A methionine on a loop of the target lay in the middle of this site, with a proline and a valine just before it and a tyrosine on another loop nearby. The target was protein-L-isoaspartate O-methyltransferase from a Micrarchaeota archaeon, and the binder was a 76-residue minibinder. All structures and outcomes here were inferred by computation, and none was observed in an experiment.

Target sequence: MDSDAELVQQLLAGGWIRTERVKKAFLAVDRIFFVPEGARISAYEDYPMPIGYGQTISAPSVVAFMLEELDVQDGAKVLELGTGSGYNAALLSHLAGPKGKIVSVDIVPELTELAKNNLKKYGKAKNASLFSGDGSCGYDEEAPYDRIIVTAGMPYIEGHPLIKQLKADGKLIAPVGSRLHQDLILYSRGAYKKALPVMFVPLIGKCGFPRE

Starting binder: MTKEEYIEELYKMYDEFYELLDEEDKEEFRETFEKRMKFFESTDDDDDDDDLYILAMYIMSFMQREAFSAYRRRNQ

Computed backbone of the complex, before any changes:
């Protein structure tokens, strides 16, 4: 695939993108800005890619699936755990619109800086605030959130501090399981729904997995 | 993680994806998975942990894509 538009057509054809809102977000946020310079030839492939520091940018199809399930509304306040390259933060910024707010946390300071630089080059994510630190227990200073998305594997979700940081009518999506084998869990109004099996890097921190 | 730990987890995930598939898709899925696992198992044990993780993710991505249609039908 040679362009963001072609990637979007593939995601539509595969049923990963289903709504006009998510389609428009993917069209507006060119993935090329969020991949390493040495990997640009593969920027639009539907695979996760290394971005350094033991981290990856998630496969576009998995990102699309998560955003479709999360259903980020205009004006939403969103917490993202696992900023990575900043790609998902940019998509969330578009979906939430100028009246919304994205709070994105990554434990790897170098990734926070990478994401800030990528978002600056992209130029259209003014409502995204990026922080460095242990976000595994959430980011209480800005709670509560309309939506919470976790892009790294979590060891548990029942009784997790993140649930307390979600508004009563909010939604959360997170990979929950072992360090390599998780299921995406959808949470809404006390109900947990198991979705696709996935393999995300582990969420490192106090309420996540320990360092090796 | 060791190569053996990756193999163990990939087979656990395979079992879960396999249960999602329609019967008509299971044979080809199994055959493709086993071919990819043979390649993974043939890699040098001295390979970087990052390289092993990337290879495991490619196998995972294959499984996700193959099972997605069945997942959608079950959740309609």
């Amino acid at each position: 695939m040679d362009s963001d538009a072609e990637l979007v057509q593939q995601l539509l054809a595969g049923g990963w993108i289903r709504t006009e809102r998510v389609k428009k977000a993917f069209l507006a946020v060119d993935r090329i800005f969020f991949v390493p310079e040495g990997a640009r030839i593969s920027a639009y492939e539907d695979y996760p890619m290394p971005i350094g520091y033991g981290q990856t940018i998630s496969a576009p199809s998995v990102v699309a699936f998560m955003l479709e399930e999360l259903d980020v509304q205009d004006g939403a306040k969103v917490l993202e755990l696992g900023t990575g390259s900043g790609y998902n933060a940019a998509l969330l910024s578009h979906l939430a619109g100028p009246k919304g707010k994205i709070v994105s946390v990554d434990i790897v300071p170098e990734l926070t800086e990478l994401a800030k630089n990528n978002l600056k080059k992209y130029g259209k994510a003014k409502n995204a605030s990026l922080f460095s630190g242990d976000g595994s227990c959430g980011y209480d200073e800005e709670a509560p959130y309309d939506r919470i998305i976790v892009t790294a594997g979590m060891p548990y979700i029942e009784g997790h501090p993140l649930i307390k940081q979600l508004k009563a009518d909010g939604k959360l999506i997170a990979p929950v399981g072992s360090r390599l084998h998780q299921d995406l869990i959808l949470y809404s109004r006390g109900a947990y729904k198991k979705a696709l099996p996935v393999m995300f890097v582990p969420l490192i921190g106090k309420c996540g997995f320990p360092r090796e | 993680m060791t190569k053996e730990e990756y193999i163990e987890e990939l087979y656990k995930m395979y079992d879960e994806f396999y249960e999602l598939l329609d019967e008509e898709d299971k044979e080809e899925f199994r055959e493709t998975f086993e071919k990819r696992m043979k390649f993974f198992e043939s890699t040098d044990d001295d390979d970087d942990d990052d390289d092993l993780y990337i290879l495991a993710m490619y196998i995972m991505s294959f499984m996700q894509r193959e099972a997605f249609s069945a997942y959608r039908r079950r959740n309609q």

The binder's first helix lay against the target's Leu180, His181 and Pro197. Its third helix ran past that methionine, target Met199, and the tyrosine, Tyr47, toward Trp16 and Phe65. Every swap below refers to the binder.

## Mutant 1

Ala56Glu/Asn75Trp ranked far worse than the starting design. Both original residues, on the third helix, had only grazed the target, Ala56 at Met199 and Asn75 at Lys193. The mutant had no reliably modelled placement, so contacts could not explain the drop.

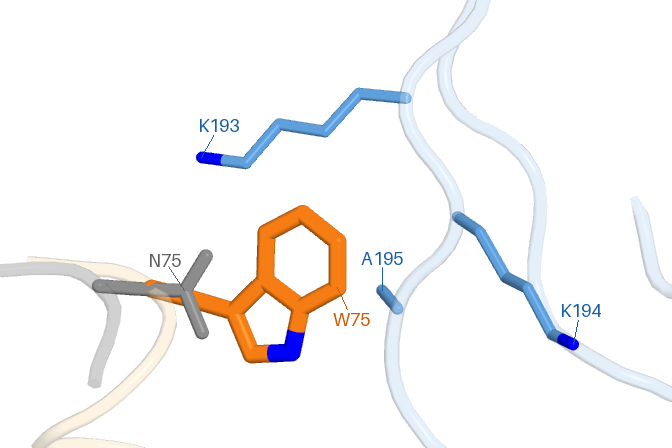
Asn75Trp near target Lys193, Lys194 and Ala195, with the old side chain gray, the new one orange and the target's residues blue. In every panel, a dashed line is a polar contact in that particular model; a bond that most other predictions lack is treated as absent in the text.

## Mutant 2

Lys12Met/Glu16Leu/Arg65Met ranked worse than the start. Met12 settled against target His181, but Leu16 could not keep the glutamate's hydrogen bond to that histidine or its salt bridge to target Lys194. Met65 traded a hydrogen bond with target Tyr47 for contact with Trp16. The new nonpolar contacts may not have repaid the lost polar ones.

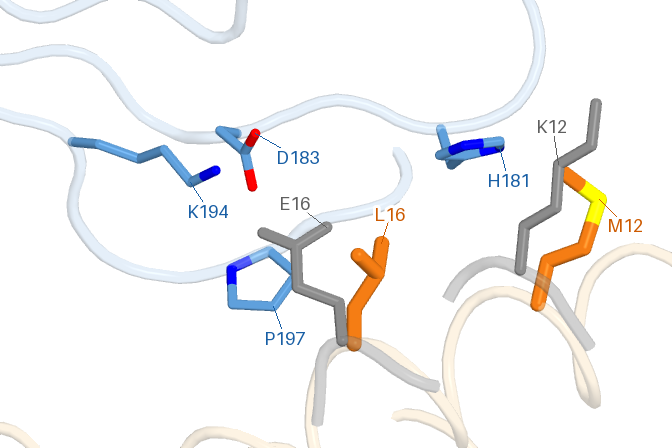
Glu16Leu and Lys12Met beside target His181, Asp183, Lys194 and Pro197.

## Mutant 3

Met13Asn/Gln64Asn/Arg65Phe ranked far worse. Met13 had rested on the target's His181, Pro197 and Val198, while Gln64 had hydrogen-bonded to the Pro197 backbone and Arg65 to Tyr47. No dependable arrangement emerged for this complex, leaving the cause open.

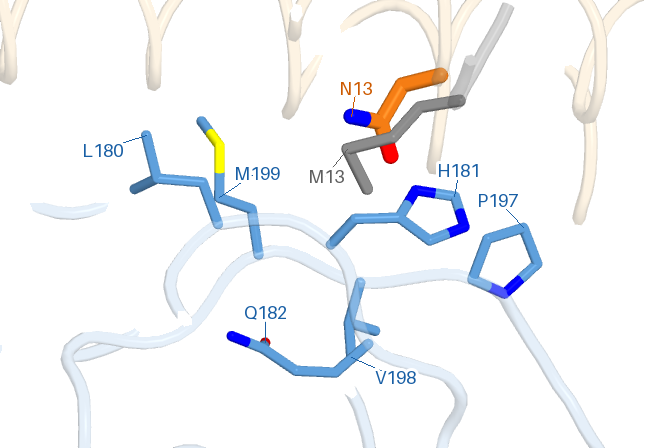
Met13Asn among target His181, Pro197, Val198 and Met199.

## Mutant 4

Met13Phe/Arg65Lys ranked far better and became the running best. Phe13 kept the methionine's contacts and also reached target Met199, plausibly because a broad ring covers this largely nonpolar patch more fully. Lys65 moved from target Tyr47 to Asp46, forming a salt bridge and a hydrogen bond to its backbone. Both swaps were carried forward, and their contributions could not be separated.

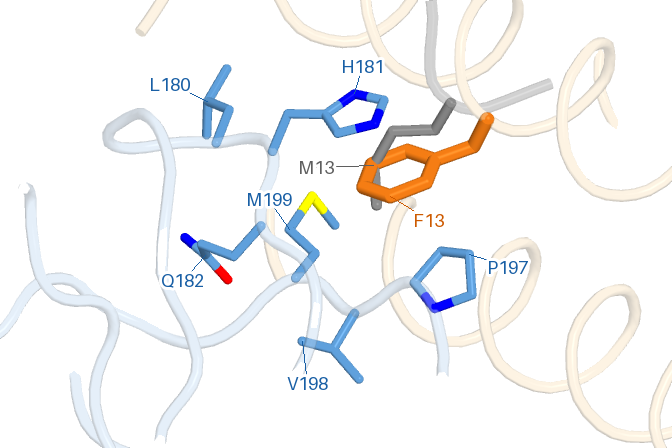
Met13Phe with target His181, Pro197, Val198 and Met199.

## Mutant 5

Glu9Asn/Lys65Tyr/Tyr71Phe ranked worse than the new running best. Asn9 lacked the glutamate's hydrogen bond to target His181, while Phe71 kept the tyrosine's contacts. Tyr65 found the target's Gln10 and Trp16 but gave up the salt bridge and backbone bond with Asp46, a possible cost of removing the positive charge.

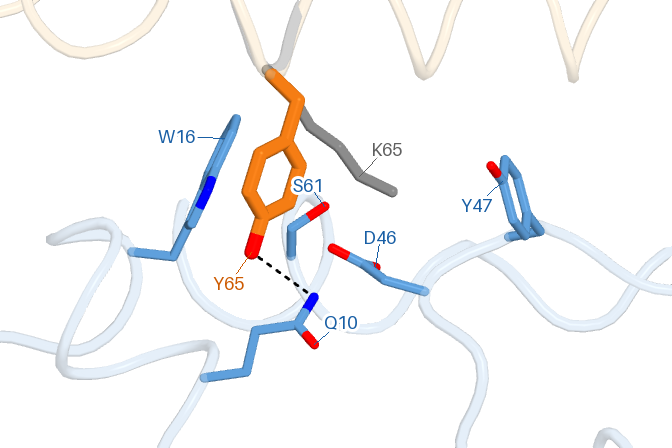
Lys65Tyr near target Gln10, Trp16, Asp46 and Tyr47.

## Mutant 6

With Glu9Arg/Glu16Arg/Phe68Leu, the design ranked far worse. Arg9 bonded to the target's backbone at Leu180, and Arg16 replaced an awkward like-charge pairing with target Asp183 by a salt bridge, though it lost the His181 hydrogen bond. Leu68 touched the same residues as the phenylalanine. Binder Met1 and Tyr6 came away from target Leu180, so attractive local gains may have disturbed the wider fit.

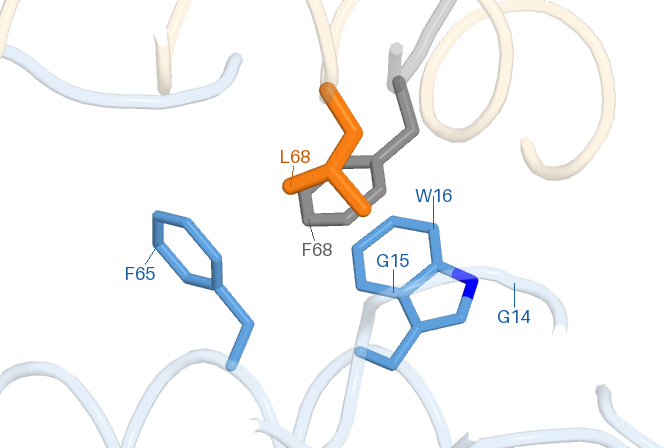
Phe68Leu against target Gly15, Trp16 and Phe65.

## Mutant 7

Glu16Leu/Phe17Tyr also ranked far worse. Leu16 again lost the bond to target His181, while the hydroxyl added at position 17 could bond to the target's Pro197 backbone. The binder shifted, and its Tyr53 lost hold of target Met199. The extra polar group may have been accommodated only by moving the helices.

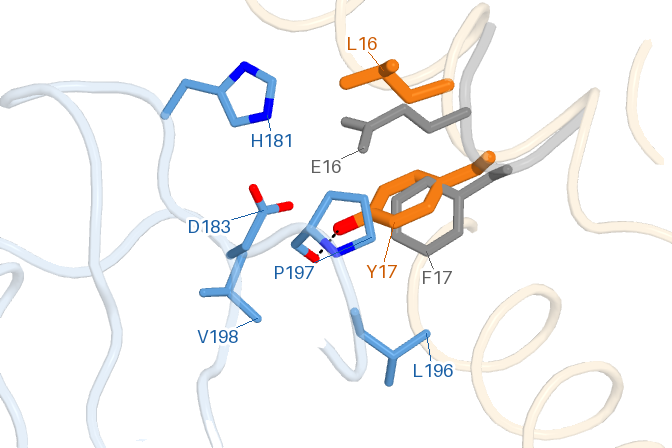
Glu16Leu and Phe17Tyr near target His181, Asp183 and Pro197.

## Mutant 8

Tyr53Leu/Met57His/Arg72Tyr ranked worse. Tyr53 had lain across the target's Thr56, Met199 and Val201 with hydrogen bonds to the loop's backbone, whereas Leu53 reached only Thr56. His57 gained a bond to the target's Met199 backbone, and Tyr72 bonded to target Arg18 instead of Gly15. No single swap could be blamed.

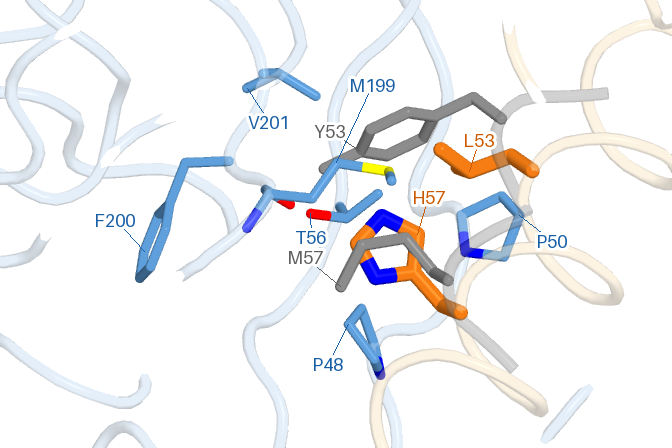
Tyr53Leu and Met57His beside target Pro48, Thr56, Met199 and Val201.

## Mutant 9

The mutant Phe13Leu/Glu16Thr/Met57Gln ranked far worse. Leu13 retained only target His181 from the patch the ring had covered, and Thr16 made no lasting contact. Gln57 kept the methionine's packing and added a bond to the target's Met199 backbone. The first helix's thinner contact seemed the likelier problem.

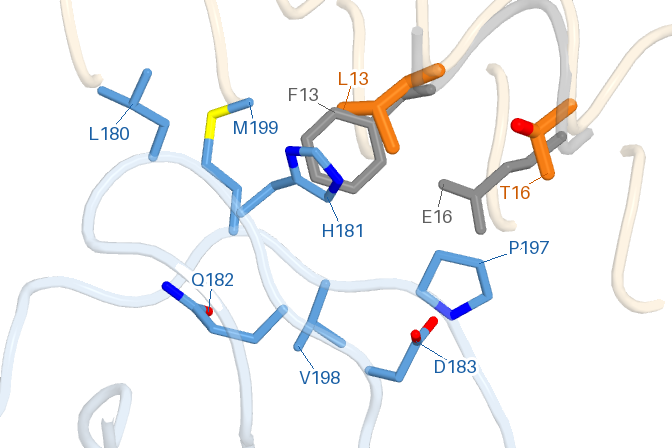
Phe13Leu and Glu16Thr facing target His181, Asp183 and Pro197.

## Mutant 10

Phe13Arg/Gln64Arg/Phe68Gln ranked far worse as well. Arg13 formed a salt bridge with target Asp183 but left Val198 and Met199. Arg64 lost the bond to the target's Pro197 backbone, and Gln68 bonded to the backbone of target Gly14 but no longer touched Phe65. Polar side chains were probably poor substitutes for rings on these nonpolar surfaces.

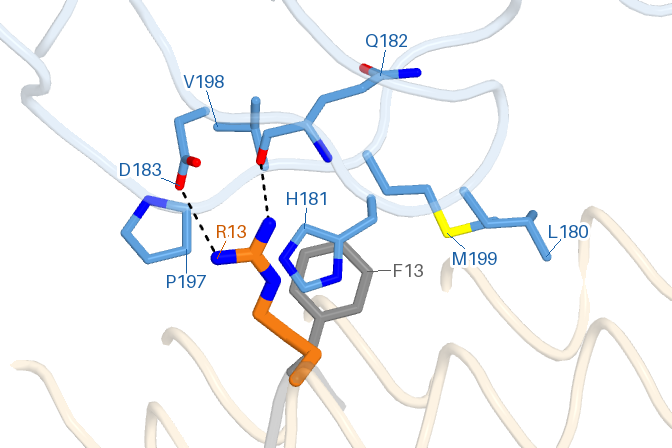
Phe13Arg with target His181, Gln182, Asp183 and Pro197.

## Mutant 11

For Glu9His/Tyr58Met, the ranking was far worse. His9 stayed on target Leu180 without the hydrogen bond to His181, and Met58 stayed on target Tyr47, as the tyrosine had. These modest contact changes did not explain so large a fall.

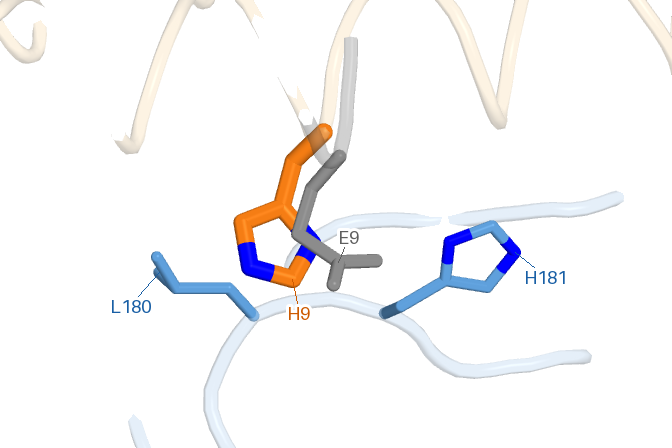
Glu9His beside target Leu180 and His181.

## Mutant 12

Phe13Ser/Tyr53Ser ranked worse. Ser13 offered only a hydrogen bond to target His181, and Ser53 had no stable partner. Binder Leu10 and Met57 picked up contacts with target Met199 and Val201, respectively, which may have softened the loss of both rings.

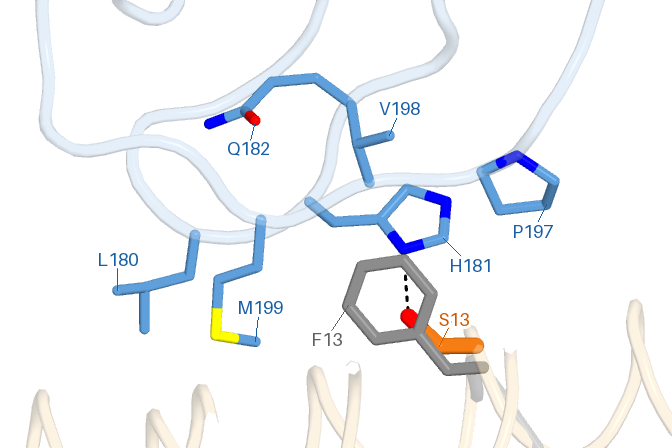
Phe13Ser near target His181, Pro197, Val198 and Met199.

## Mutant 13

Glu9Ala/Met57Gln/Tyr71Trp ranked better, and all three swaps entered the running best. Ala9 still touched target Leu180, showing that a design could improve without this position's bond to His181. Gln57 stayed on target Pro48 and exchanged packing on Met199 for a bond to its backbone. Trp71 set a larger ring on the same target residues, Phe65, Ala195 and Leu196, perhaps covering them better. Gln57 had also appeared in mutant 9, so its value remained uncertain.

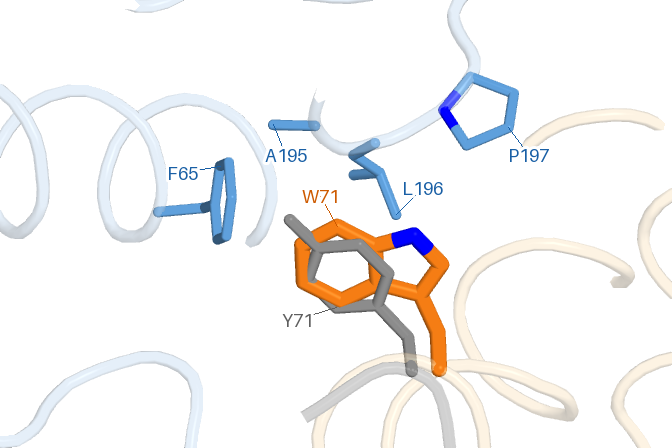
Tyr71Trp against target Phe65, Ala195 and Leu196.

## Mutant 14

Against this running best, Phe13Met/Gln64Asn ranked far worse. Restoring Met13 cost contact with the target's Leu180 and Pro197. Asn64, a carbon shorter than glutamine, only brushed its neighbours and lost the bond to the target's Pro197 backbone. Both swaps plausibly loosened the fit around that proline.

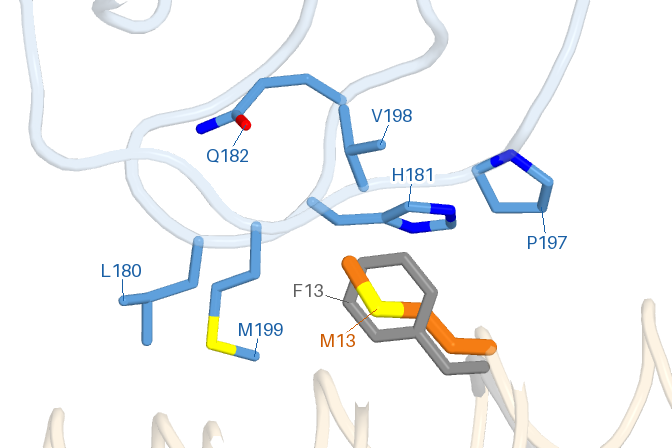
Phe13Met among target Leu180, His181, Pro197, Val198 and Met199.

## Mutant 15

Glu5Leu/Ser61Asn/Gln64Met ranked about the same and was not kept. Position 5 remained marginal to target Leu180, and Asn61 added a bond to the target's Asp46 backbone while staying on Tyr47. Met64 lost the glutamine's backbone bond but nestled against the target's Trp16, Val62 and Leu196. The new contacts may have made up for that bond.

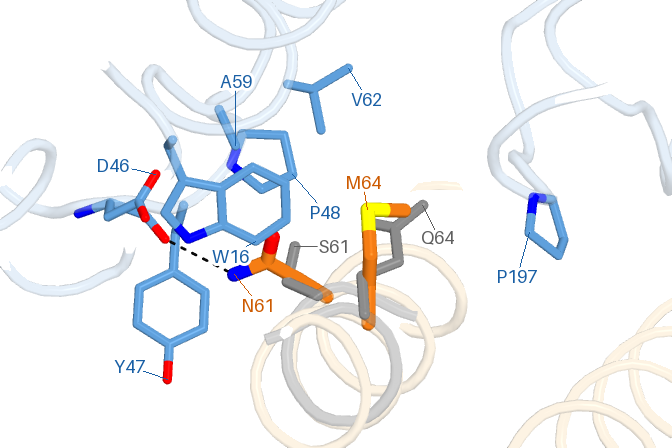
Gln64Met and Ser61Asn near target Trp16, Asp46, Tyr47, Val62 and Pro197.

## Mutant 16

Met1Arg/Phe17Met ranked far worse. At the binder's tip, Arg1 gained a salt bridge with target Glu212 but brought its positive charge close to target Arg179, which the methionine had simply rested against. Met17 still touched target Pro197. Charge repulsion, or losing an aromatic face against the proline, could have been responsible.

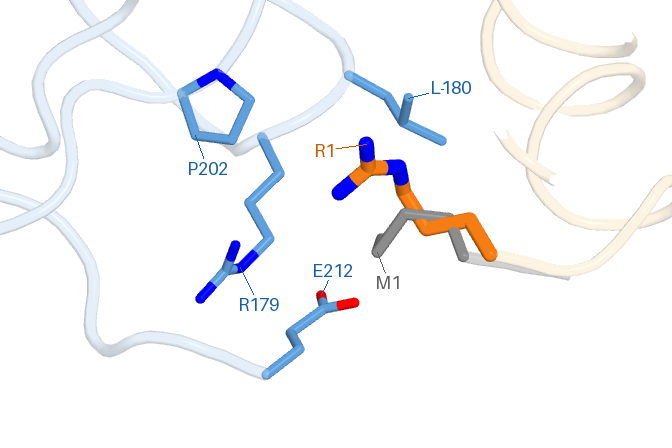
Met1Arg beside target Arg179, Leu180 and Glu212.

## Mutant 17

Asp50Arg/Tyr53Glu left the ranking essentially unchanged and was not adopted. Arg50 touched target Gly54 as the aspartate had. Glu53 gave up the tyrosine's packing and its bonds to the target's Met199 and Val201 backbone. The contacts did not explain why this was tolerated, but the tyrosine was evidently not indispensable here.

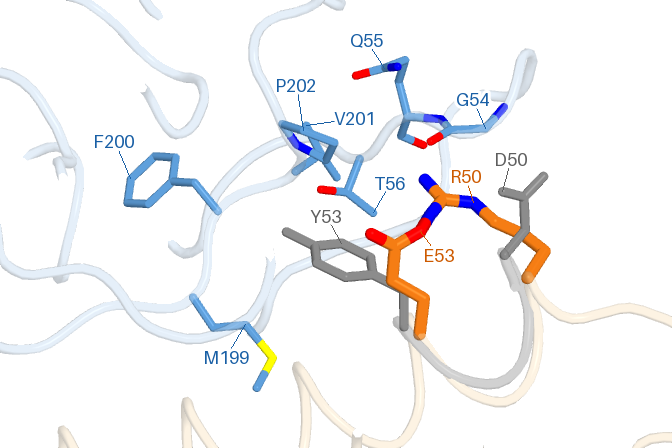
Tyr53Glu and Asp50Arg near target Gly54, Thr56, Met199 and Val201.

## What the predictions favored

The best design overall was mutant 13, which carried Glu9Ala/Met13Phe/Met57Gln/Arg65Lys/Tyr71Trp. It ranked far better than the start, with a confidently predicted interface.

Final binder: MTKEEYIEALYKFYDEFYELLDEEDKEEFRETFEKRMKFFESTDDDDDDDDLYILAQYIMSFMQKEAFSAWRRRNQ

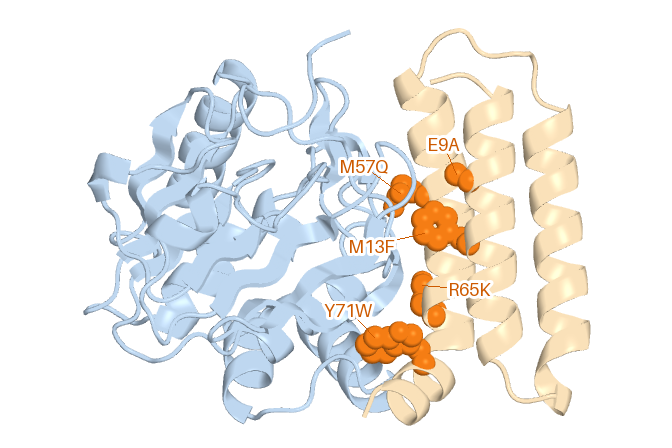
The final complex, with the target pale blue, the binder pale orange and the side chains that differ from the start as orange spheres.

Because swaps always came in groups, these preferences are inferences. On the first helix, the predictions favored phenylalanine at binder position 13, spanning the target's Leu180, His181 and Pro197 through Met199. They also favored Phe17 on target Pro197 and Glu16 bonded to target His181, despite the nearby Asp183. Every mutant that replaced one of these ranked worse. A small alanine sufficed at position 9.

On the third helix, they favored aromatic rings at binder positions 68 and 71 around target Phe65, and lysine at 65 near target Asp46. Binder Gln57 and Gln64 supplied hydrogen bonds to the target's exposed backbone at Met199 and Pro197, although methionine was tolerated at 64 alongside other swaps. Binder Tyr53 made extensive contact, but the evidence that it was needed was mixed.

The predictions argued against smaller or polar side chains at binder position 13, asparagine at 64, and giving up nonpolar coverage for a new salt bridge. Mutants that added such bridges at positions 1, 13 or 16 all ranked far worse.